Changing a nanobody's interface with clostridial HPr

The target was the phosphocarrier protein HPr from Clostridia.

Target sequence: MIYKELVITNDDGLKAKAAASFVQVANQFDSQILIEFSNKKINAKSIMGLLSLGVKKGESIYVFANGSDEKDSVEALAELVENGFGE

Starting nanobody, numbered sequentially along the chain: EVQLVESGGGLVQPGGSLRLSCTASGMEVLIIGMGWYRQAPGNQRELAATIILRRVKRYADSVKGRFTISRDKNTVYLQMNSLKPEDTAVYYCHLEVIDPIIGQADYWGQGTQVTVSS

A model of the two together, with the target as the first chain:
């Protein structure tokens, strides 16, 4: 089990395309992946859960991963955030 | 429309090497994953290798240490070394994307025959 803080830097935050991209990357992995924001924990593989968080530019989320590919999953999600969700 | 152009297959002796390539074009999309699945006669299609975004690489256990996947822009390469007769299969390029209109989508190439035989 590992976790990492990710800072959301794209202008739209975790909405629309960014949220969809995040979910699809998370779904590439077998690990359980949870996101914590403002004392809420949601399944990173749920688009409705992710959109419910309301994460905006400049805010941080905590990503928790547990499974056989947990390190790869966090690395891929970190890369996605680093490159601005492909912007 | 999305197009996948595959190349690099062929016939090789055991222990030999081949390099596959696949280029994706015709899209304004975020590429989530690119890679290859393979299908031998009588078997189901199985993952051989994929690269997620640009850095995270995943391999079937049967090819680890022998195959190397890499990506440059919209082109993905599979370097296949120390080939065995068991690697004989049709290798299908596979692309996963986020399309701005339809959301998650995936695409398959036509397939490239790889034959490893004496």
């Amino acid at each position: 089990m590992i976790y990492k803080e990710l800072v959301i830097t794209n202008d739209d935050g975790l909405k629309a395309k960014a949220a969809a991209s995040f979910v699809q990357v998370a779904n590439q992995f077998d690990s359980q992946i949870l996101i914590e924001f403002s004392n809420k924990k949601i399944n990173a593989k749920s688009i409705m859960g992710l959109l419910s968080l309301g994460v905006k530019k400049g805010e941080s989320i905590y990503v928790f991963a547990n499974g056989s590919d947990e390190k790869d999953s966090v690395e891929a999600l970190a890369e996605l955030v680093e490159n601005g969700f492909g912007e | 429309e999305v197009q996948l152009v595959e190349s690099g297959g062929g016939l090789v002796q055991p222990g030999g090497s081949l390099r596959l390539s696949c280029t994706a074009s015709g899209m304004e999309v975020l590429i989530i994953g690119m890679g290859w699945y393979r299908q031998a006669p009588g078997n189901q299609r199985e993952l051989a290798a994929t690269i997620i975004l640009r850095r995270v690489k995943r391999y079937a256990d049967s090819v680890k240490g022998r195959f190397t996947i890499s990506r440059d822009k919209n082109t993905v390469y599979l370097q296949m070394n120390s080939l065995k007769p068991e690697d004989t299969a049709v290798y299908y390029c596979h692309l996963e994307v986020i399309d701005p209109i339809i959301g998650q989508a995936d695409y398959w190439g036509q397939g490239t025959q790889v034959t490893v035989s004496s």

All structures and outcomes here were computed, so the rankings reflect predicted interfaces rather than measured affinities.

The first trial was L53T/R54L, in CDR2. The nanobody's Leu53 had packed against the target's Glu79 and Leu80, while the backbone of Arg54 hydrogen-bonded to Glu79. The variant ranked far lower than its parent, the starting design. No reliable pose emerged, though shrinking a hydrophobic contact and removing a positive charge near a glutamate were both plausible costs.

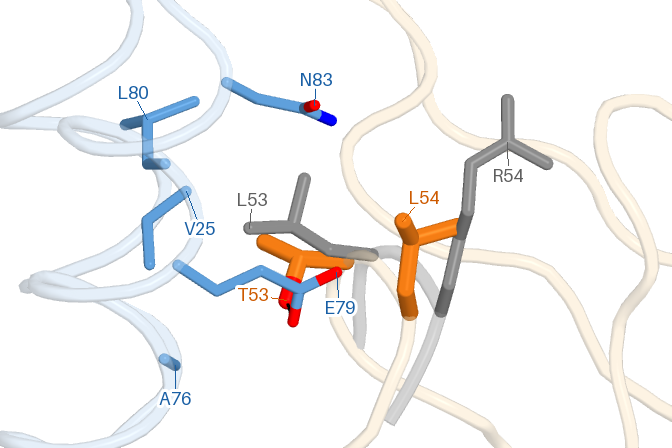
L53T/R54L near Glu79 and Leu80, with old side chains gray, new ones orange and target residues blue. In every panel, a dashed line is a polar contact in that particular model; only those that persist from model to model count as bonds in the text.

Trial 2 made I31V/E96F/Q104S. Ile31 had no lasting contact, Glu96 hydrogen-bonded to the target's Gln28, and Gln104 lay against its Gln24. The calculation favored this set, and it became the parent. Phe96 packed on both glutamines, while Ser104 only grazed Gln24. An aromatic ring can cover a glutamine's flat amide, which may have helped, although no change was tested alone.

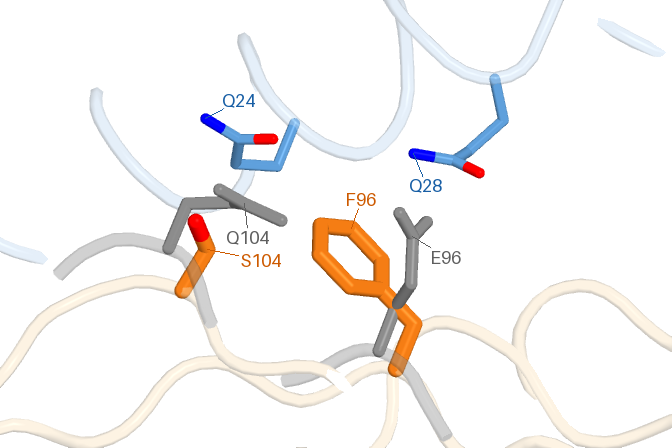
E96F and Q104S beside the target's Gln24 and Gln28.

Next came I32L/L53I/P100V. Ile32 had rested on the target's Val25 and Gln28, Leu53 on Glu79 and Leu80, and Pro100 brushed Lys17. The result was expected to be a weaker binder. Ile53 and Val100 kept the same partners, but Leu32 traded Gln28 for Ser21 and Gln24. Different branching may have moved it to a less useful spot on the helix.

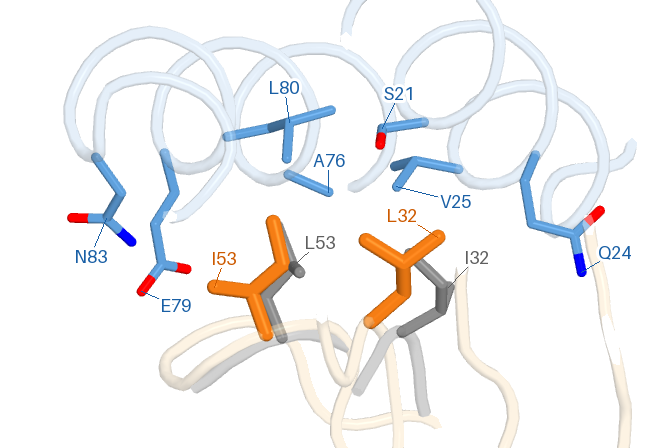
L53I and I32L with the target's Ser21, Gln24, Val25, Glu79 and Leu80.

Trial 4 was R55K/K57F/S104D. Arg55 had packed on the target's Glu79, hydrogen-bonded to it through the backbone, and formed a salt bridge with Glu82. Lys57 and Ser104 only skimmed Asp72 and Gln24, respectively. This combination was strongly disfavored and gave no dependable pose. Making the nanobody less positive may have suited this acidic surface poorly.

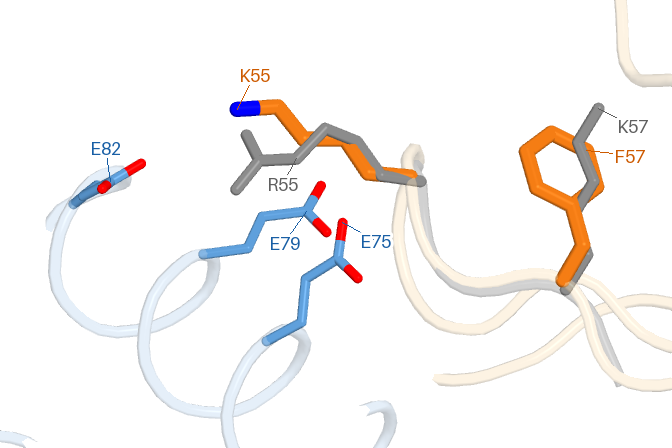
R55K and K57F near the target's Glu75, Glu79 and Glu82.

In R58M/F96I/I98V/S104V, Arg58 had hydrogen-bonded to the backbone of the target's Gln28, packed on Phe29 and paired with Asp69. Phe96 covered Gln24 and Gln28, Ile98 touched Gln24, and Ser104 grazed it. The variant ranked lower. Met58 retained only Phe29, Ile96 only Gln24, and Val98 shifted to Ser21. Val104 now packed on Gln24, but that apparently did not offset losing polar bonds and coverage of Gln28.

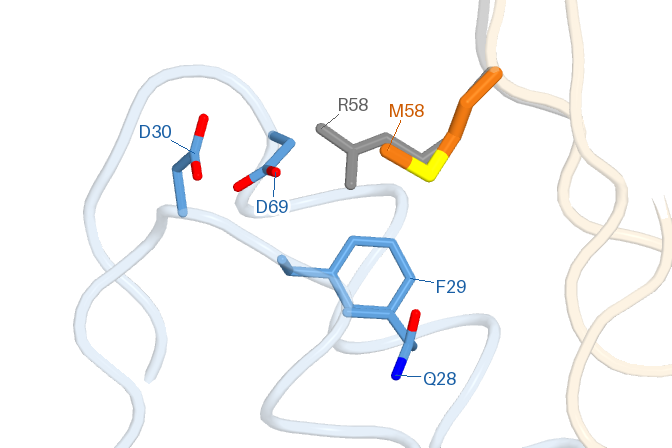
R58M beside the target's Gln28, Phe29 and Asp69.

Trial 6, L53Y/S104R, replaced the leucine lying on the target's Glu79 and Leu80 and the serine at the edge of Gln24. A much weaker binder was predicted. Tyr53 reached Asn83 as well, and Arg104 remained peripheral. However, Arg54 lost its backbone bond to Glu79 and Arg55 its salt bridge to Glu82, suggesting that the bulky ring displaced the loop.

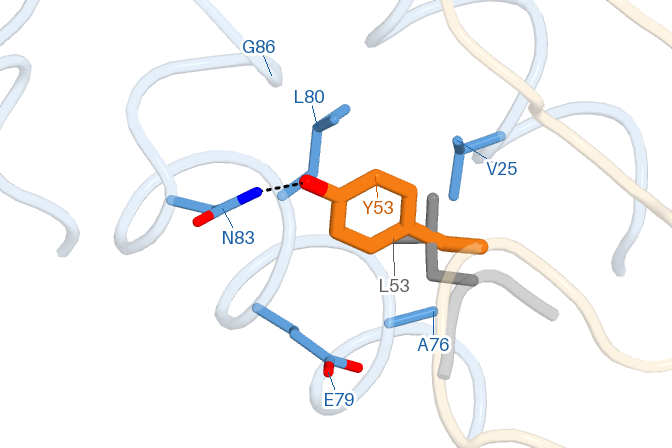
L53Y among the target's Glu79, Leu80 and Asn83.

R54K/R55N/I98L followed. Both arginines had made backbone bonds to the target's Glu79, Arg55 also paired with Glu82, and Ile98 sat on Gln24. The calculation disfavored it. Lys54 preserved its backbone bond, and Leu98 moved to Ala20 and Ser21. Asn55 still hydrogen-bonded to Glu79, but a short, neutral side chain could not replace the Glu82 salt bridge, a likely cost.

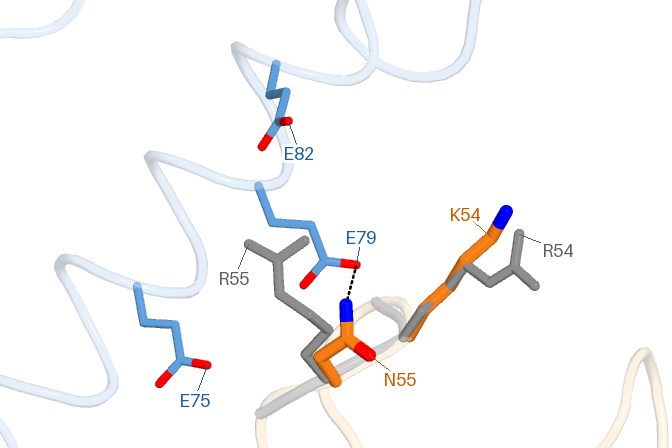
R55N and R54K facing the target's Glu79 and Glu82.

Trial 8 combined L53G/R55T/I98L/A105Y. Leu53 and Arg55 had together engaged the target's Glu79, Leu80 and Glu82, Ile98 touched Gln24, and Ala105 had no regular partner. It fell far below the parent in rank, with no trustworthy pose. Stripping both hydrophobic bulk and charge from CDR2 was a plausible cause.

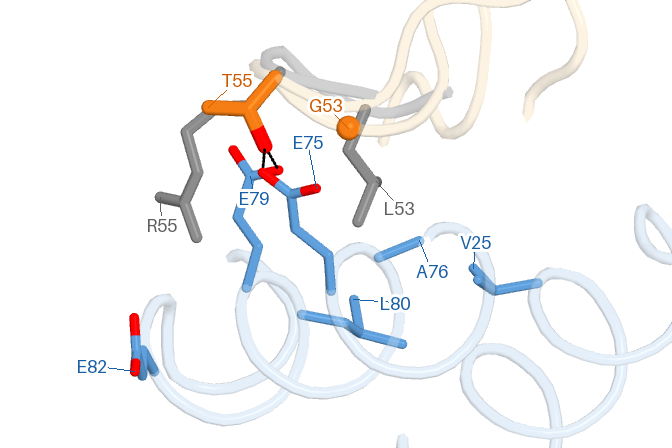
R55T and L53G near the target's Glu79, Leu80 and Glu82.

Then came L53N/V56D/I98V. Leu53 had contacted the target's Glu79 and Leu80, and Ile98 its Gln24, while Val56 nestled among Phe29, Asp72, Glu75 and Ala76. This was expected to be a far weaker binder, and its placement was uncertain. In the parent's arrangement, Asp56 would put a negative charge between acidic residues, while Asn53 would give up hydrophobic packing.

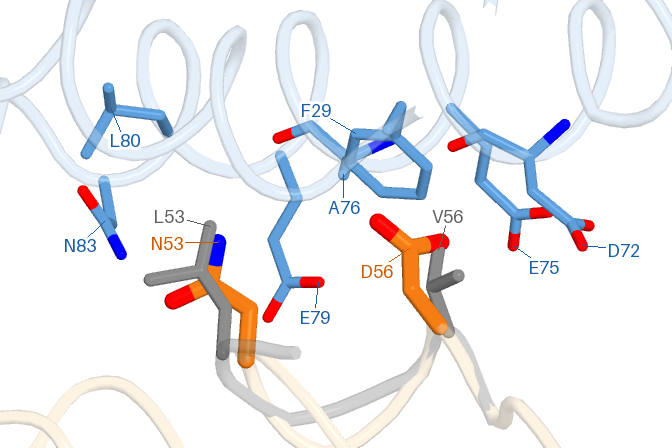
L53N/V56D laid onto the parent's pose, near the target's Phe29, Asp72, Glu75 and Leu80.

Trial 10 was V56H/R58I. Val56 had filled that site beside the target's Phe29, and Arg58 linked Gln28, Phe29 and Asp69. The pair was heavily disfavored, and the model could not settle on a pose. Histidine may have been too large for the valine's site, and an isoleucine side chain cannot donate a hydrogen bond.

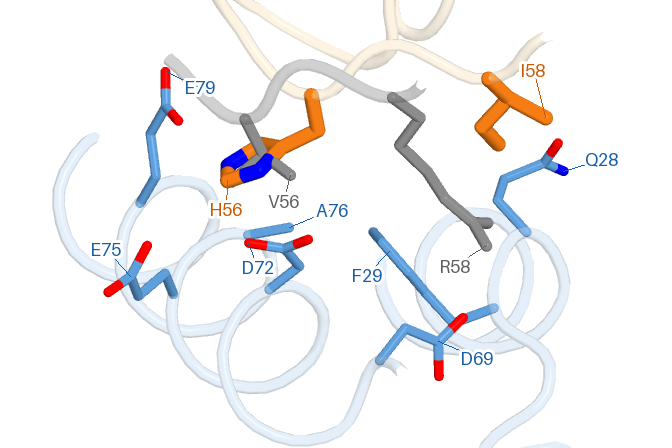
V56H/R58I with the target's Gln28, Phe29, Asp69 and Asp72.

R58K/I98L/I101A/S104T revisited Arg58 and its contacts with the target's Gln28, Phe29 and Asp69. Ile98 had packed on Gln24, Ser104 grazed it, and Ile101 had no stable contact. The variant ranked higher and became the parent. Lys58 kept the bond to the Gln28 backbone without the salt bridge, so that bridge appeared dispensable. Leu98 lay on Ala20 and Ser21, Thr104 on Gln24, and the nanobody's Leu30 gained Ser21. Broader coverage of this helix may have helped, though Leu98 had also appeared in lower-ranked variants.

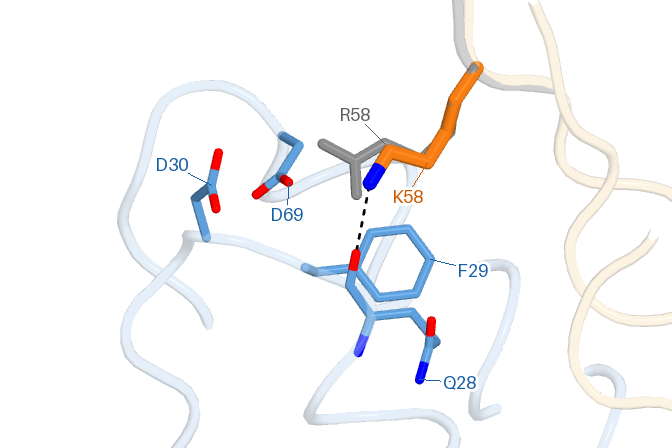
R58K beside the target's Gln28, Phe29 and Asp69.

Trial 12 made I52L/R54E. Ile52 had packed on the target's Gln28 and Phe29, and Arg54's backbone bonded to Glu79. The calculation strongly disfavored the result and found no convincing pose. Reversing a charge next to Glu79 probably introduced repulsion, but the leucine's effect could not be separated from it.

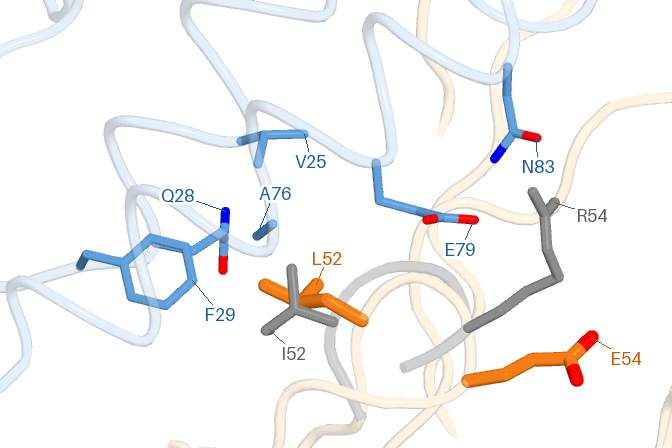
I52L/R54E near the target's Gln28, Phe29 and Glu79.

With L30F/I32F/R54Q, the old contacts were Leu30 on the target's Ser21, Ile32 on Gln24, Val25 and Gln28, and Arg54's backbone on Glu79. The design ranked much lower and could not be placed reliably. The rings may have crowded CDR1 against the helix, and Gln54 also removed a positive charge.

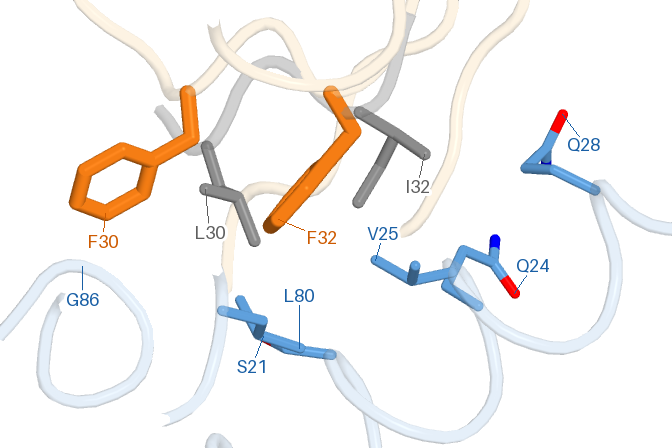
I32F and L30F with the target's Ser21, Gln24, Val25 and Gln28.

Trial 14 was L53P/F96L. In this parent, Leu53 touched the target's Val25, Glu79 and Leu80, and Phe96 lay on Gln28. The prediction was for a far weaker binder. Leu96 kept Gln28, but Pro53 touched only Ala76 and Glu79. Losing the hydrophobic contacts with Val25 and Leu80 probably mattered, and proline may also have strained the loop.

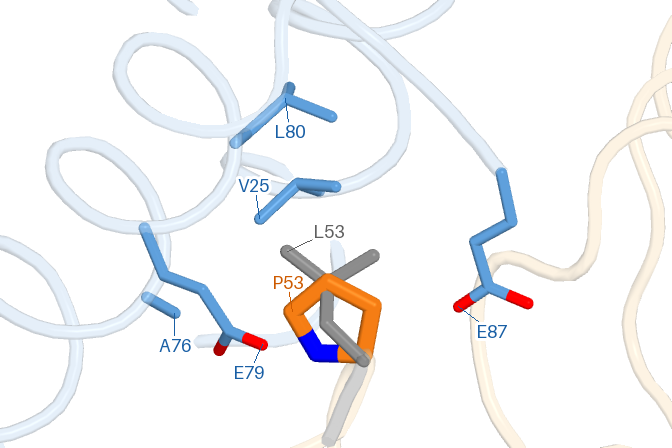
L53P among the target's Val25, Ala76, Glu79 and Leu80.

L30I/I52V/R55K came next. Leu30 had touched the target's Ser21, Ile52 its Gln28 and Phe29, and Arg55 its Glu79 and Glu82. These conservative changes ranked lower. Ile30 shifted to Lys17, and Val52 kept its partners. Lys55 still packed on Glu79 but lost the backbone bond and the Glu82 salt bridge, suggesting that arginine's reach and shape mattered beyond its charge.

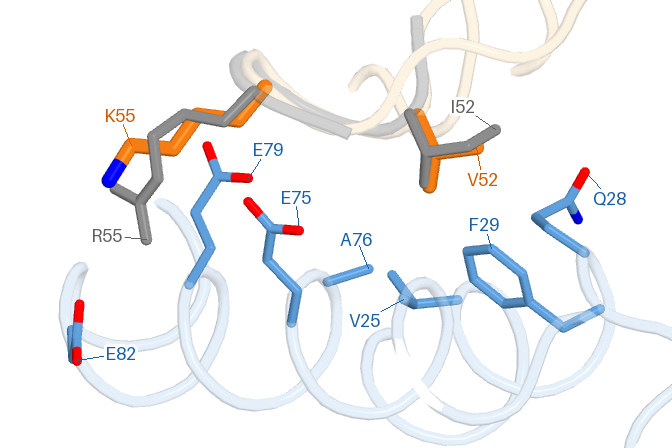
I52V and R55K with the target's Gln28, Phe29, Glu79 and Glu82.

Trial 16, G33A/D99L, changed residues that had no consistent target contact. It was expected to be a stronger binder and became the parent. Ala33 just brushed the target's Gln28, Leu99 remained out of contact, and Leu30 left Ser21. The contacts did not explain the gain, though a stiffer backbone or the removal of a negative charge might have contributed.

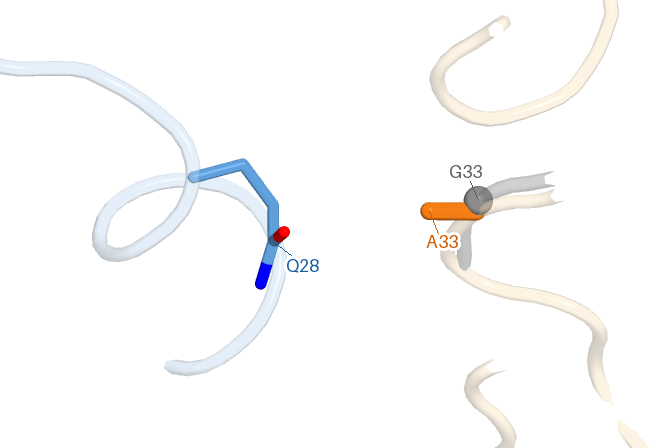
G33A beside the target's Gln28.

Trial 17 was L53G/R55T/F96A/T104S. Leu53 had packed on the target's Val25, Glu79 and Leu80, Arg55 engaged Glu79 and Glu82, Phe96 covered Gln24 and Gln28, and Thr104 touched Gln24. It ranked far lower. Gly53, Ala96 and Ser104 made only glancing contacts, and Thr55 bonded to Glu79 but missed Glu82. Lys58 gained salt bridges to the target's Asp30 and Asp69, which apparently could not compensate for so much lost packing.

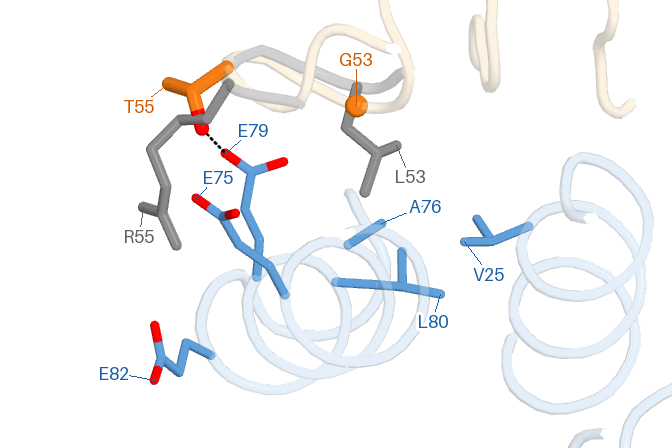
R55T and L53G near the target's Val25, Glu79, Leu80 and Glu82.

Trial 18 made L53T/R54L/R55S. Leu53 and Arg55 had those same contacts, while Arg54 now had a salt bridge to the target's Glu79 and a hydrogen bond to Asn83 besides its backbone bond. The calculation disfavored this by a wide margin. Thr53 touched Val25 and Ala76 but lost Leu80. Each new residue hydrogen-bonded to Glu79, yet the arginines' salt bridges were gone, suggesting that neutral bonds were poor substitutes.

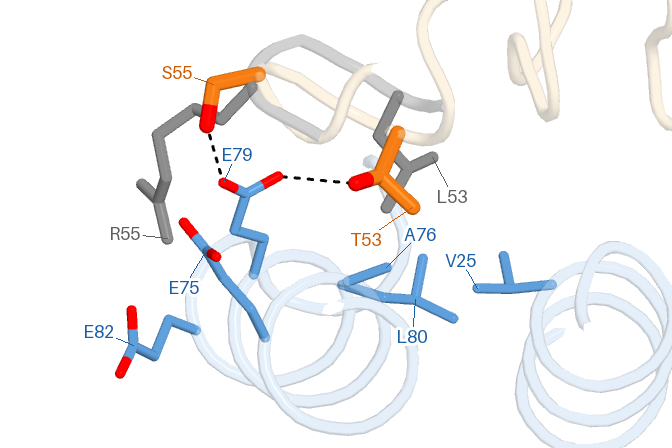
L53T and R55S with the target's Val25, Ala76, Glu79 and Glu82.

The best design overall came from trial 16. It carried I31V/G33A/R58K/E96F/I98L/D99L/I101A/Q104T, ranked far higher than the start, and had a confidently predicted interface.

Final nanobody: EVQLVESGGGLVQPGGSLRLSCTASGMEVLVIAMGWYRQAPGNQRELAATIILRRVKKYADSVKGRFTISRDKNTVYLQMNSLKPEDTAVYYCHLFVLLPAIGTADYWGQGTQVTVSS

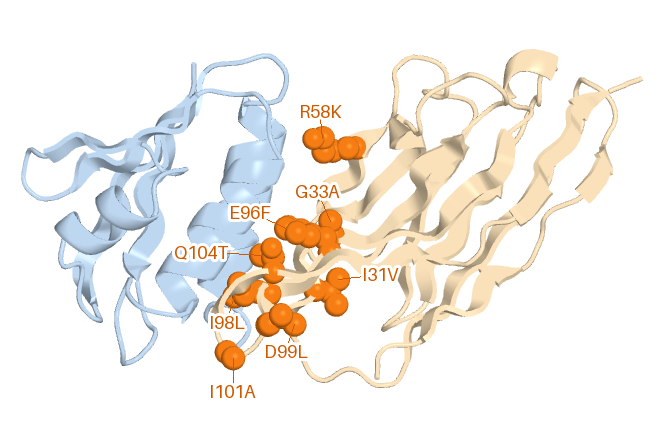
The final complex, with the target pale blue, the nanobody pale orange and side chains differing from the start as orange spheres.

Because changes were always grouped, the preferences at single positions were inferences. The predictions favored an intact CDR2 core: Ile52 on the target's Gln28 and Phe29, Leu53 on Val25, Glu79 and Leu80, and a compact, nonpolar Val56 beside Phe29 and Ala76. Arg54 and Arg55 suited the target's Glu79 and Glu82, and position 58 did best with a long, positive side chain bonding to the Gln28 backbone. Along the target's helix from Ala20 to Gln28, the calculation favored packing by Ile32, Phe96, Leu98 and Thr104.

The changes to avoid, by these predictions, were acidic residues facing the target's acidic patch, any replacement of Leu53 or Arg55 among those tried, and bulky rings at nanobody positions 32, 53 or 56.